Engineer: The target is a DUF507 family protein from Ignavibacteriota: MKLVFNLEDKVSILLGEKSVNSNVIKSLEEELEFNEELRNEYFVQKTIKSLLKKRLKISFSTDERRKELLKKIYLEKLSNK

The starting binder is an antibody Fv: VH: QVQLQESGAELVRPGASVKLSCKASGYTFTDFIINWVKQRPGQGLEWIGNIIFGNGNTNYNQKFKDKATLTVDKSSNTAYIQLSSPTSEDSAVYYCTRQSPVRFYWGQGTTLTVSA VL: DIQLTQSPALMSASPGEKVTMTCSASSSVDDVYWYQQKPRSSPKPWIYLTNRLESGVPARFSGSGSGTSYSLTISSMEAEDAATYYCQQVDGFYITFGGGTKLELK

In silico complex, binder last:
């Protein structure tokens, strides 16, 4: 059994925050297709990273409510039947 | 390996409703998004809208809201675009693309010609 | 609604020249995708997530950028690189394309 990445490490690699060889990255990108837990966490962390990169002047309540709304809308659109 | 098989070229009269298809096959049947893109001869790419395969929810470019209707058939893994009241302005290549969280897979395109 | 503006609309380059084209967004986006399209062919995915090359794309291609400013670079032009290049972004579930940069062989 080879060392496996936990969820947080997988997301960090997918976001480019850890240096690994490209075939590990490609393998994780494929896993996003079938691993719902990884896919959802990737989206959440990507959204948080996006908000921080935009350097918006955000009150805590406004920013947190916006992030939760975007997460809810995204997850609802993907999972609501 | 994700593959998208689009329906064949169509020639229709103005006003005759037309429905183009995009069958997804390959290795994932998780929830995914099918986007539709229009390209007129010699012109750029226009996003029409998308549909979430798992629940049928749609998002449209406002320009196409009254022109295109997107649907899915989950049992056959096929997405459809229906164009209402086609005119010569609707003559174009229509692409479907499957959107994953990180990348896009493209079909070969379907040429629609609304008679001259 | 986020608009993408590609510059220049038309350019040419001799074999061996470095080529850089840009994609500017009307507001901040997370990533840009690039497509190569040759006449009478479908667009081919070329660069995804700003800087990751699709399989089979020559290493002379690279992508970079953040925020509102993104670029595609060819370190050394080859004749087969003559094509139209489109950028694309995703904002939530909404997609926009740039108008394209046509790259010709000089």
């Amino acid at each position: 059994m080879k060392l496996v990445f936990n969820l947080e490490d997988k997301v960090s690699i997918l976001l480019g925050e850890k240096s690994v060889n490209s075939n590990v990255i490609k393998s994780l990108e494929e896993e996003l297709e079938f691993n719902e837990e990884l896919r959802n966490e990737y989206f959440v962390q990507k959204t948080i990273k996006s908000l921080l990169k935009k350097r918006l002047k955000i009150s805590f309540s406004t920013d947190e409510r916006r992030k939760e709304l975007l997460k809810k809308i995204y997850l609802e659109k993907l999972s609501n039947k | 390996q994700v593959q998208l098989q689009e329906s064949g070229a169509e020639l229709v009269r103005p006003g005759a409703s037309v429905k183009l298809s995009c069958k997804a096959s390959g290795y994932t049947f998780t929830d995914f998004i099918i986007n539709w893109v229009k390209q007129r001869p010699g012109q750029g790419l226009e996003w029409i809208g998308n549909i979430i395969f798992g629940n049928g929810n749609t998002n449209y470019n406002q320009k196409f809201k009254d022109k295109a209707t997107l649907t899915v058939d989950k049992s056959s893994n096929t997405a459809y675009i229906q164009l209402s009241s086609p005119t010569s302005e609707d003559s174009a290549v229509y692409y479907c693309t499957r959107q994953s969280p990180v990348r896009f897979y493209w079909g070969q395109g379907t040429t629609l010609t609304v008679s001259a | 609604d986020i608009q993408l503006t590609q510059s220049p609309a038309l350019m040419s380059a001799s074999p061996g020249e470095k080529v850089t084209m840009t994609c500017s967004a009307s507001s901040s986006v997370d990533d840009v995708y690039w497509y190569q399209q040759k006449p009478r062919s479908s667009p081919k995915p070329w660069i995804y997530l700003t800087n990751r090359l699709e399989s089979g794309v020559p290493a002379r291609f690279s992508g970079s950028g953040s925020g509102t400013s993104y670029s595609l670079t060819i370190s050394s032009m080859e004749a087969e690189d003559a094509a139209t290049y489109y950028c694309q972004q995703v904002d939530g579930f909404y997609i926009t394309f740039g108008g394209g940069t046509k790259l010709e062989l000089k």

Analyst: The structures are modeled, and every binding effect is a prediction rather than a measurement.

Engineer: Numbering is sequential along each chain, with H: and L: marking the binder's heavy and light chains and target residues unprefixed. The first variant combines H:Asp31Glu, H:Arg103Tyr and H:Tyr105Val. H:Arg103 forms a salt bridge with Glu29 but sits near the like charge of Lys26. H:Asp31 grazes Leu78 and Ser79, and H:Tyr105 grazes Glu33. Is predicted binding up, down, or flat?

Analyst: Flat, so the starting design remains the parent. H:Tyr103 only brushes Glu29, and the other two lose contact. Removing the repulsion from Lys26 may offset the lost salt bridge.

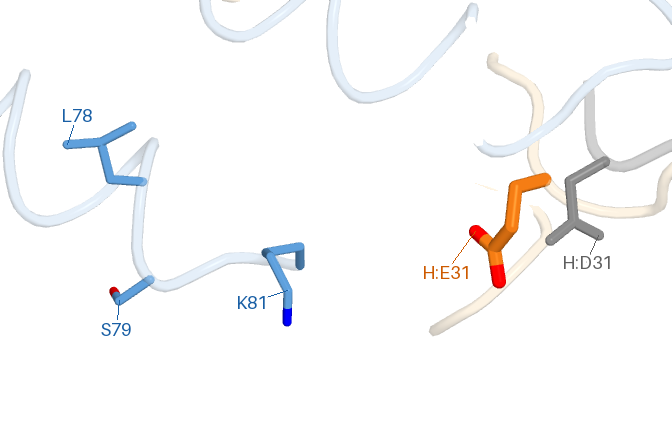
H:Asp31Glu is shown with Leu78, Ser79 and Lys81, the old side chain gray, the new one orange and target residues blue. Dashes in these pictures mark polar contacts in a single prediction; the text goes by what most predictions agree on, which may be fewer bonds.

Engineer: H:Phe29, in CDR-H1, has no stable target contact. Does H:Phe29Trp weaken the interaction?

Analyst: No, the predicted interaction tightens, and this becomes the parent. The tryptophan rests against Glu33 and Arg39 and hydrogen-bonds to the Glu33 backbone, while H:Asn57 gains contact with Lys81. The larger ring probably helps through its reach and its NH donor, which phenylalanine lacks.

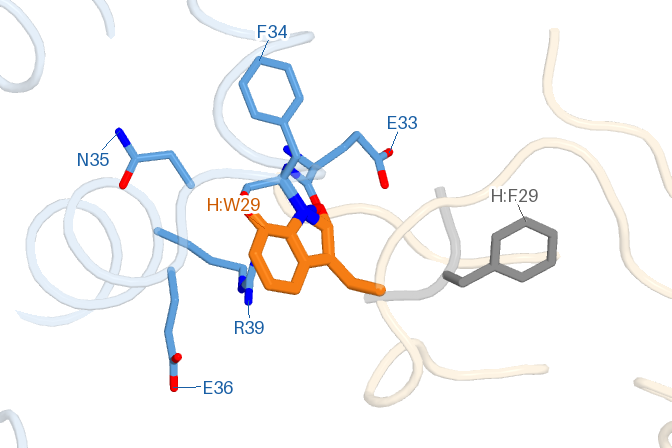
H:Phe29Trp is shown with Glu33, Phe34 and Arg39.

Engineer: L:Arg52, in CDR-L2, makes a salt bridge to Glu29 and a hydrogen bond to the Leu14 backbone. Consider L:Arg52Asp. Does it raise, lower, or preserve binding?

Analyst: It lowers predicted binding sharply, so the parent stays. No reliable pose emerges. Aspartate cannot donate that hydrogen bond and would likely repel Glu29.

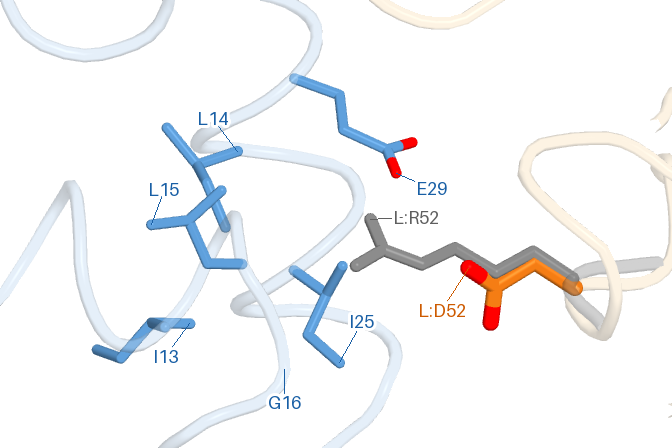
L:Arg52Asp is overlaid on the parent's pose, with Leu14, Ile25 and Glu29.

Engineer: Next door, L:Leu53 hydrogen-bonds to Lys26 through its own backbone. True or false: with L:Leu53Tyr, the binder no longer binds as well as the parent.

Analyst: False; it is predicted to bind better, and the tyrosine is kept. The backbone bond persists. H:Thr28 now meets Phe34 and L:Arg52 meets Ile25, while H:Asn57 leaves Lys81 and L:Phe93 leaves Leu78. The new ring makes no contact itself, so its benefit may be indirect.

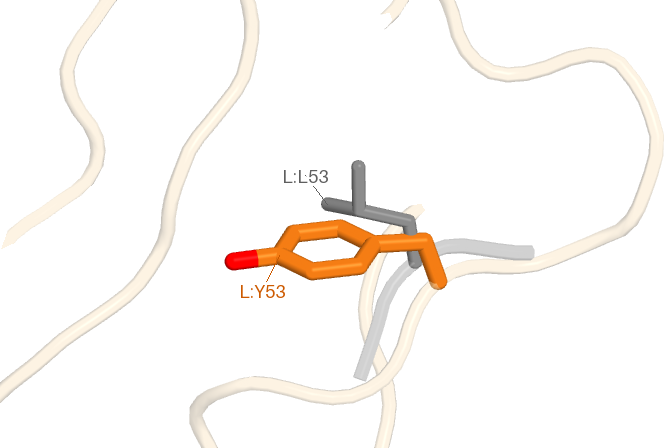
L:Leu53Tyr is shown with no target residue close enough to draw.

Engineer: Now take H:Trp29Tyr, H:Asp31Ala and H:Asn55Tyr together. The tryptophan lies against Glu33 and Arg39, with hydrogen bonds to Glu33 that include its backbone. H:Asp31 grazes Asn80, and H:Asn55 has no lasting contact. Is binding up, down, or flat?

Analyst: Far down in the prediction, and the parent stands. H:Tyr29 keeps the packing but loses the hydrogen bonds. H:Ala31 makes no contact, H:Tyr55 reaches Leu78, and H:Pro101 leaves Phe43. The missing bonds are a plausible cause, though no substitution is isolated.

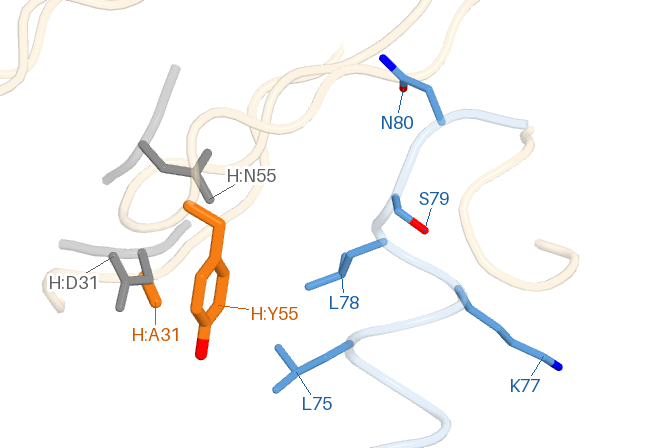
H:Asn55Tyr and H:Asp31Ala are shown with Lys77, Leu78 and Asn80.

Engineer: H:Phe32, in CDR-H1, makes no consistent target contact. Does H:Phe32Asp weaken the interaction?

Analyst: Yes, it weakens the modeled interaction and is not kept. The aspartate makes no contact either. L:Phe93 regains Leu78, but H:Thr28 loses Phe34 and a hydrogen bond to the Glu33 backbone. Replacing a ring with a charge may unsettle the loop in this parent.

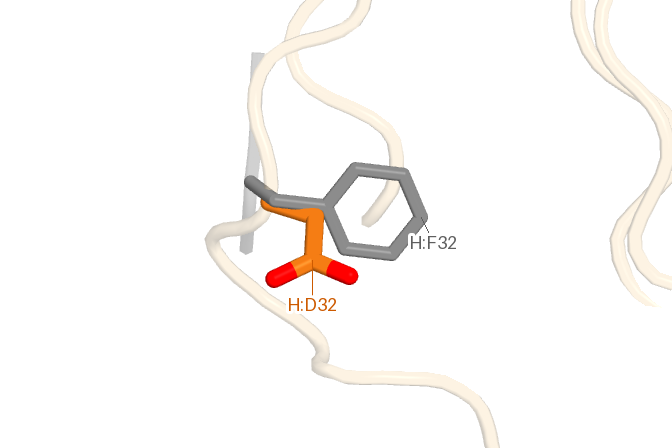
H:Phe32Asp is shown with no target residue in drawing range.

Engineer: Consider H:Thr28Val, replacing the threonine that touches Phe34 and bonds to the Glu33 backbone. Does it raise, lower, or preserve binding?

Analyst: It roughly preserves predicted binding, and the parent is unchanged. Valine lacks the hydroxyl and holds neither contact. That suggests they contribute little, and that their loss alone does not explain the previous result.

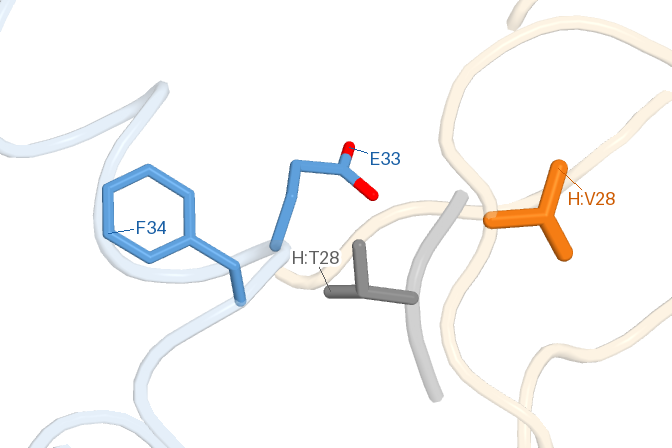
H:Thr28Val is shown with Glu33 and Phe34.

Engineer: H:Phe53, in CDR-H2, has no regular partner on the target. True or false: with H:Phe53Lys, binding falls below the parent's.

Analyst: False; it is expected to bind about as well, and the parent stays. The lysine finds no partner either, which may be why its charge is tolerated. H:Thr28 loses Phe34 and H:Pro101 loses Tyr42 at no evident cost.

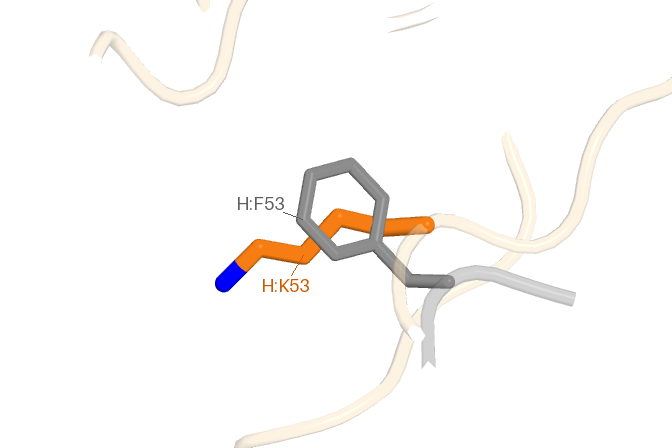
H:Phe53Lys is shown with no target residue near enough to include.

Engineer: H:Ser100, in CDR-H3, only brushes Glu33. Up, down, or flat: binding after H:Ser100Gly?

Analyst: Predicted binding goes up, making this the parent. Glycine still just brushes Glu33, but neighboring H:Pro101 trades Arg39 and Tyr42 for Glu33. Glycine's backbone freedom may let the loop seat itself better.

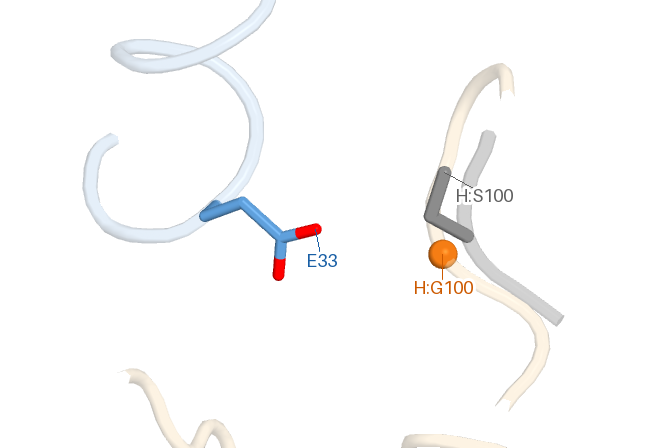
H:Ser100Gly is shown with Glu33.

Engineer: L:Arg52 still holds Glu29 and the Leu14 backbone. Does L:Arg52Tyr weaken the interaction?

Analyst: Yes, the prediction is far weaker, with no dependable pose, so arginine stays. A neutral ring fares badly, as the acid does, which points to a need for arginine's positive charge and hydrogen bonding.

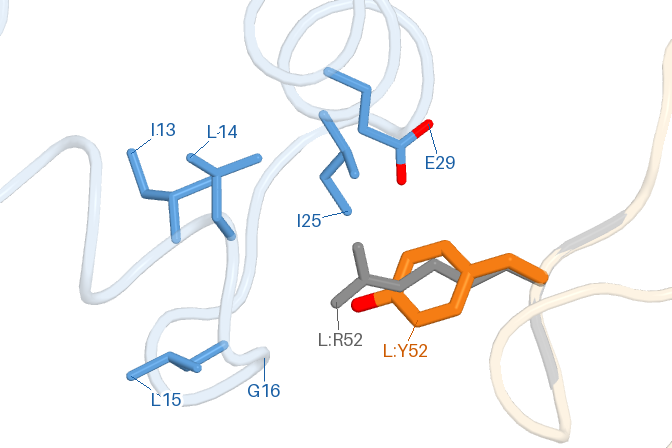
L:Arg52Tyr is overlaid on the parent's pose, with Leu14, Ile25 and Glu29.

Engineer: H:Pro101 nestles against Leu32, Glu33 and Phe43 on the target's helices. Consider H:Pro101Ile. Does it raise, lower, or preserve binding?

Analyst: It lowers computed binding, so proline is retained. Isoleucine keeps Leu32 and Phe43 and swaps Glu33 for Arg39 and Tyr42. Since it still packs broadly, the likelier loss is proline's restraint on the shape of CDR-H3.

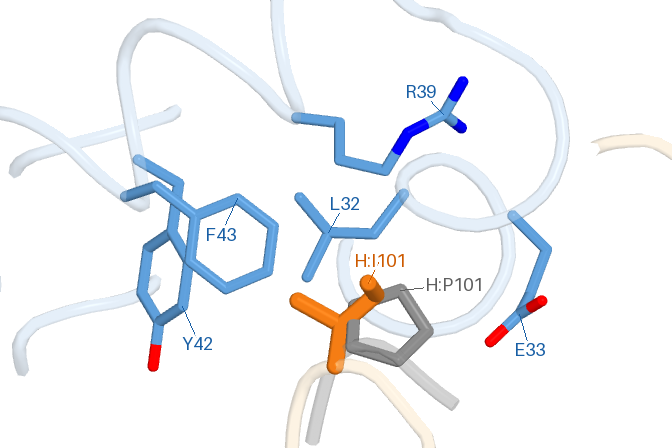
H:Pro101Ile is shown with Leu32, Glu33, Arg39, Tyr42 and Phe43.

Engineer: The next variant combines H:Thr28Val, H:Phe32Asp and H:Phe53Lys. None of the old residues holds a target contact in this parent. True or false: the variant no longer binds as well.

Analyst: False; predicted binding improves, and all three carry forward, although singly they are neutral or harmful in an earlier parent. H:Val28 grazes Glu33, and the others make no contact. The pose shifts, with L:Asp30 settling against Ser50 and L:Asp91 forming a salt bridge to Lys54. The gain may come from that repositioning, and could depend on the combination or on H:Gly100.

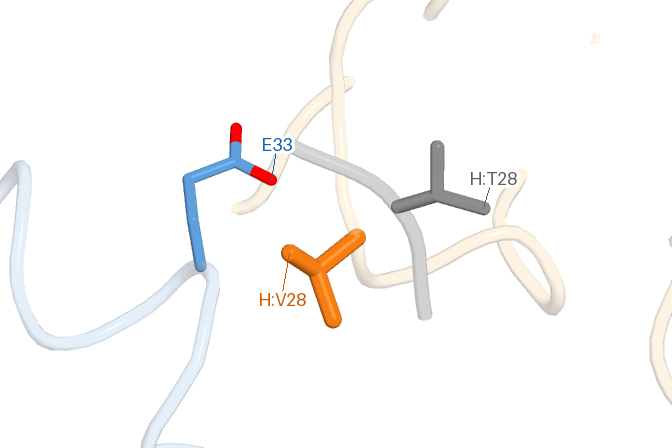
H:Thr28Val is shown with Glu33.

Engineer: L:Phe93, in CDR-L3, leans on Leu78 in a target loop. Is binding up, down, or flat after L:Phe93Met?

Analyst: Flat in the prediction, so the parent stands. Methionine has no stable contact, suggesting the Leu78 packing is dispensable. The new Ser50 packing and Lys54 salt bridge also vanish, so those alone probably do not explain the preceding gain.

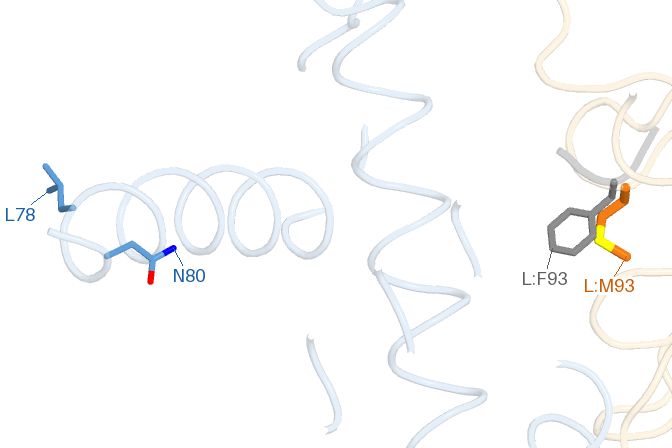
L:Phe93Met is shown with Leu78 and Asn80.

Engineer: H:Ile33 has no firm contact, H:Pro101 sits against Leu32, Glu33 and Phe43, and H:Val102 against Glu29 and Tyr42. Do H:Ile33Thr, H:Pro101Lys and H:Val102Tyr together weaken the interaction?

Analyst: Yes, predicted binding drops steeply, and none is kept. There is no trustworthy pose to inspect. A long charged chain and a bulky ring may not fit where CDR-H3 meets the helices, but H:Ile33Thr could also contribute.

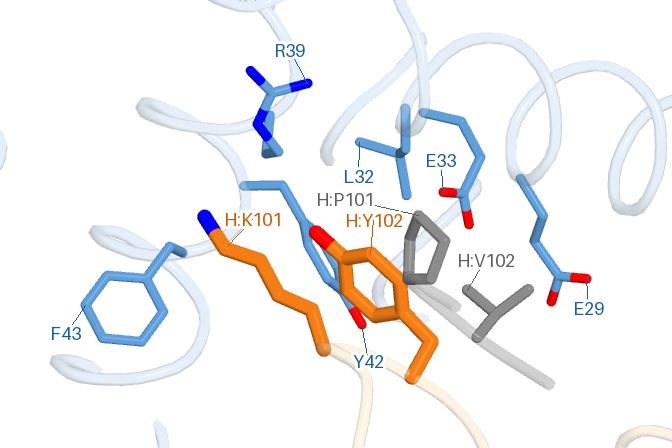
H:Pro101Lys and H:Val102Tyr are shown with Glu29, Leu32, Glu33, Tyr42 and Phe43.

Engineer: Consider H:Asp32Leu, H:Val102Phe and L:Arg52Phe. The aspartate has no target partner, the valine touches Glu29 and Tyr42, and the arginine engages Leu14, Ile25 and Glu29. Do they raise, lower, or preserve binding?

Analyst: They lower modeled binding greatly, leaving the pose uncertain and the parent in place. Losing the arginine is a likely cause, given its other substitutions, though a ring at H:102 may add crowding.

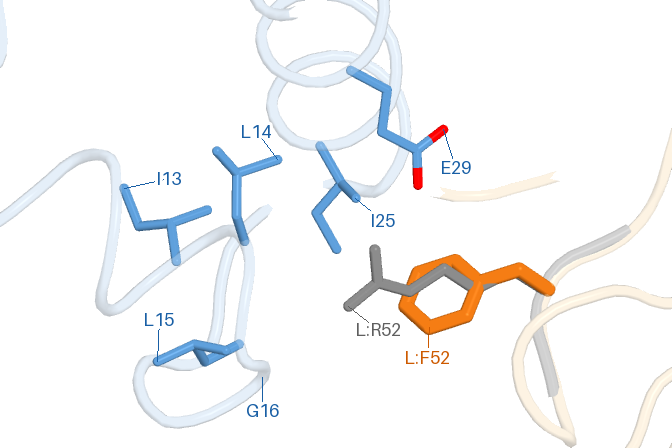
L:Arg52Phe is overlaid on the parent's pose, with Leu14, Ile25 and Glu29.

Engineer: H:Trp29 now rests on Arg39 and Phe43, while H:Asp31 and L:Glu54 lack stable contacts. True or false: with H:Trp29Phe, H:Asp31Asn and L:Glu54Ala, binding falls below the parent's.

Analyst: True, it is predicted to bind far less well, and the parent stays. H:Phe29 merely skims Glu33 and Arg39, the other two make no contact, and L:Phe93 picks up Lys77. Losing tryptophan's packing is the likeliest reason, given its earlier benefit alone, but the other substitutions may share the blame.

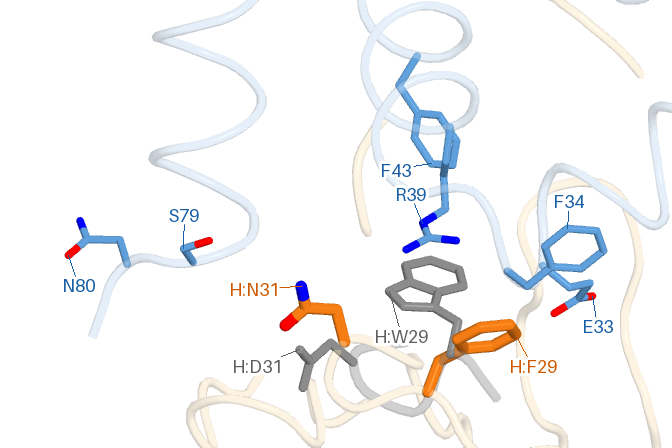
H:Trp29Phe and H:Asp31Asn are shown with Glu33, Arg39, Phe43 and Asn80.

Engineer: Which design is best overall?

Analyst: The one carrying H:Thr28Val, H:Phe29Trp, H:Phe32Asp, H:Phe53Lys, H:Ser100Gly and L:Leu53Tyr. It is predicted to bind far better than the start, with a confidently modeled interface. Its sequence is: VH: QVQLQESGAELVRPGASVKLSCKASGYVWTDDIINWVKQRPGQGLEWIGNIIKGNGNTNYNQKFKDKATLTVDKSSNTAYIQLSSPTSEDSAVYYCTRQGPVRFYWGQGTTLTVSA VL: DIQLTQSPALMSASPGEKVTMTCSASSSVDDVYWYQQKPRSSPKPWIYLTNRYESGVPARFSGSGSGTSYSLTISSMEAEDAATYYCQQVDGFYITFGGGTKLELK

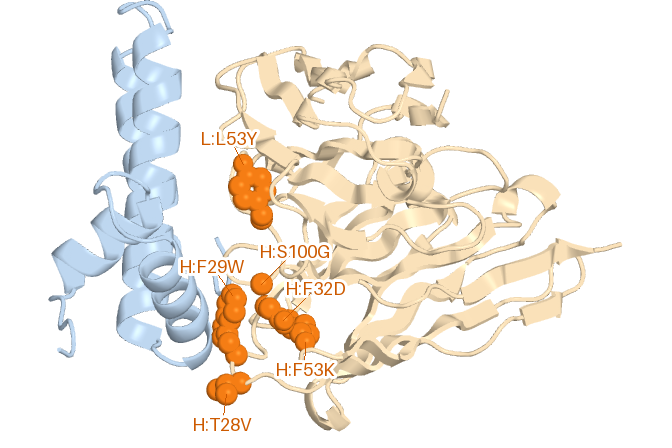
The final complex is shown with the target pale blue, the binder pale orange and side chains that differ from the start as orange spheres.

Engineer: What does this target want from a binder?

Analyst: The predictions favor positive charge facing its helical glutamates. L:Arg52 is the clearest case, pairing with Glu29 while touching Ile25 and the Leu14 backbone. L:Tyr48 and H:Arg103 also engage Glu29, though the latter appears replaceable. H:Arg98 pairs with Glu33, and the acidic L:Asp31 and L:Asp91 pair with Lys46 and Lys54, but no variant substitutes those three.

For packing, they favor tryptophan at H:29 against Arg39 and Phe43, and a compact H:Gly100, H:Pro101, H:Val102 stretch against Glu29, Leu32, Glu33, Tyr42 and Phe43. L:Tyr53 and the combination of H:Val28, H:Asp32 and H:Lys53 seem to help indirectly. They argue against acidic or aromatic replacements for L:Arg52 and against giving up H:Pro101. Smaller rings at H:29 also look unfavorable, as do bulky rings at H:102, though that last warning rests only on combined substitutions.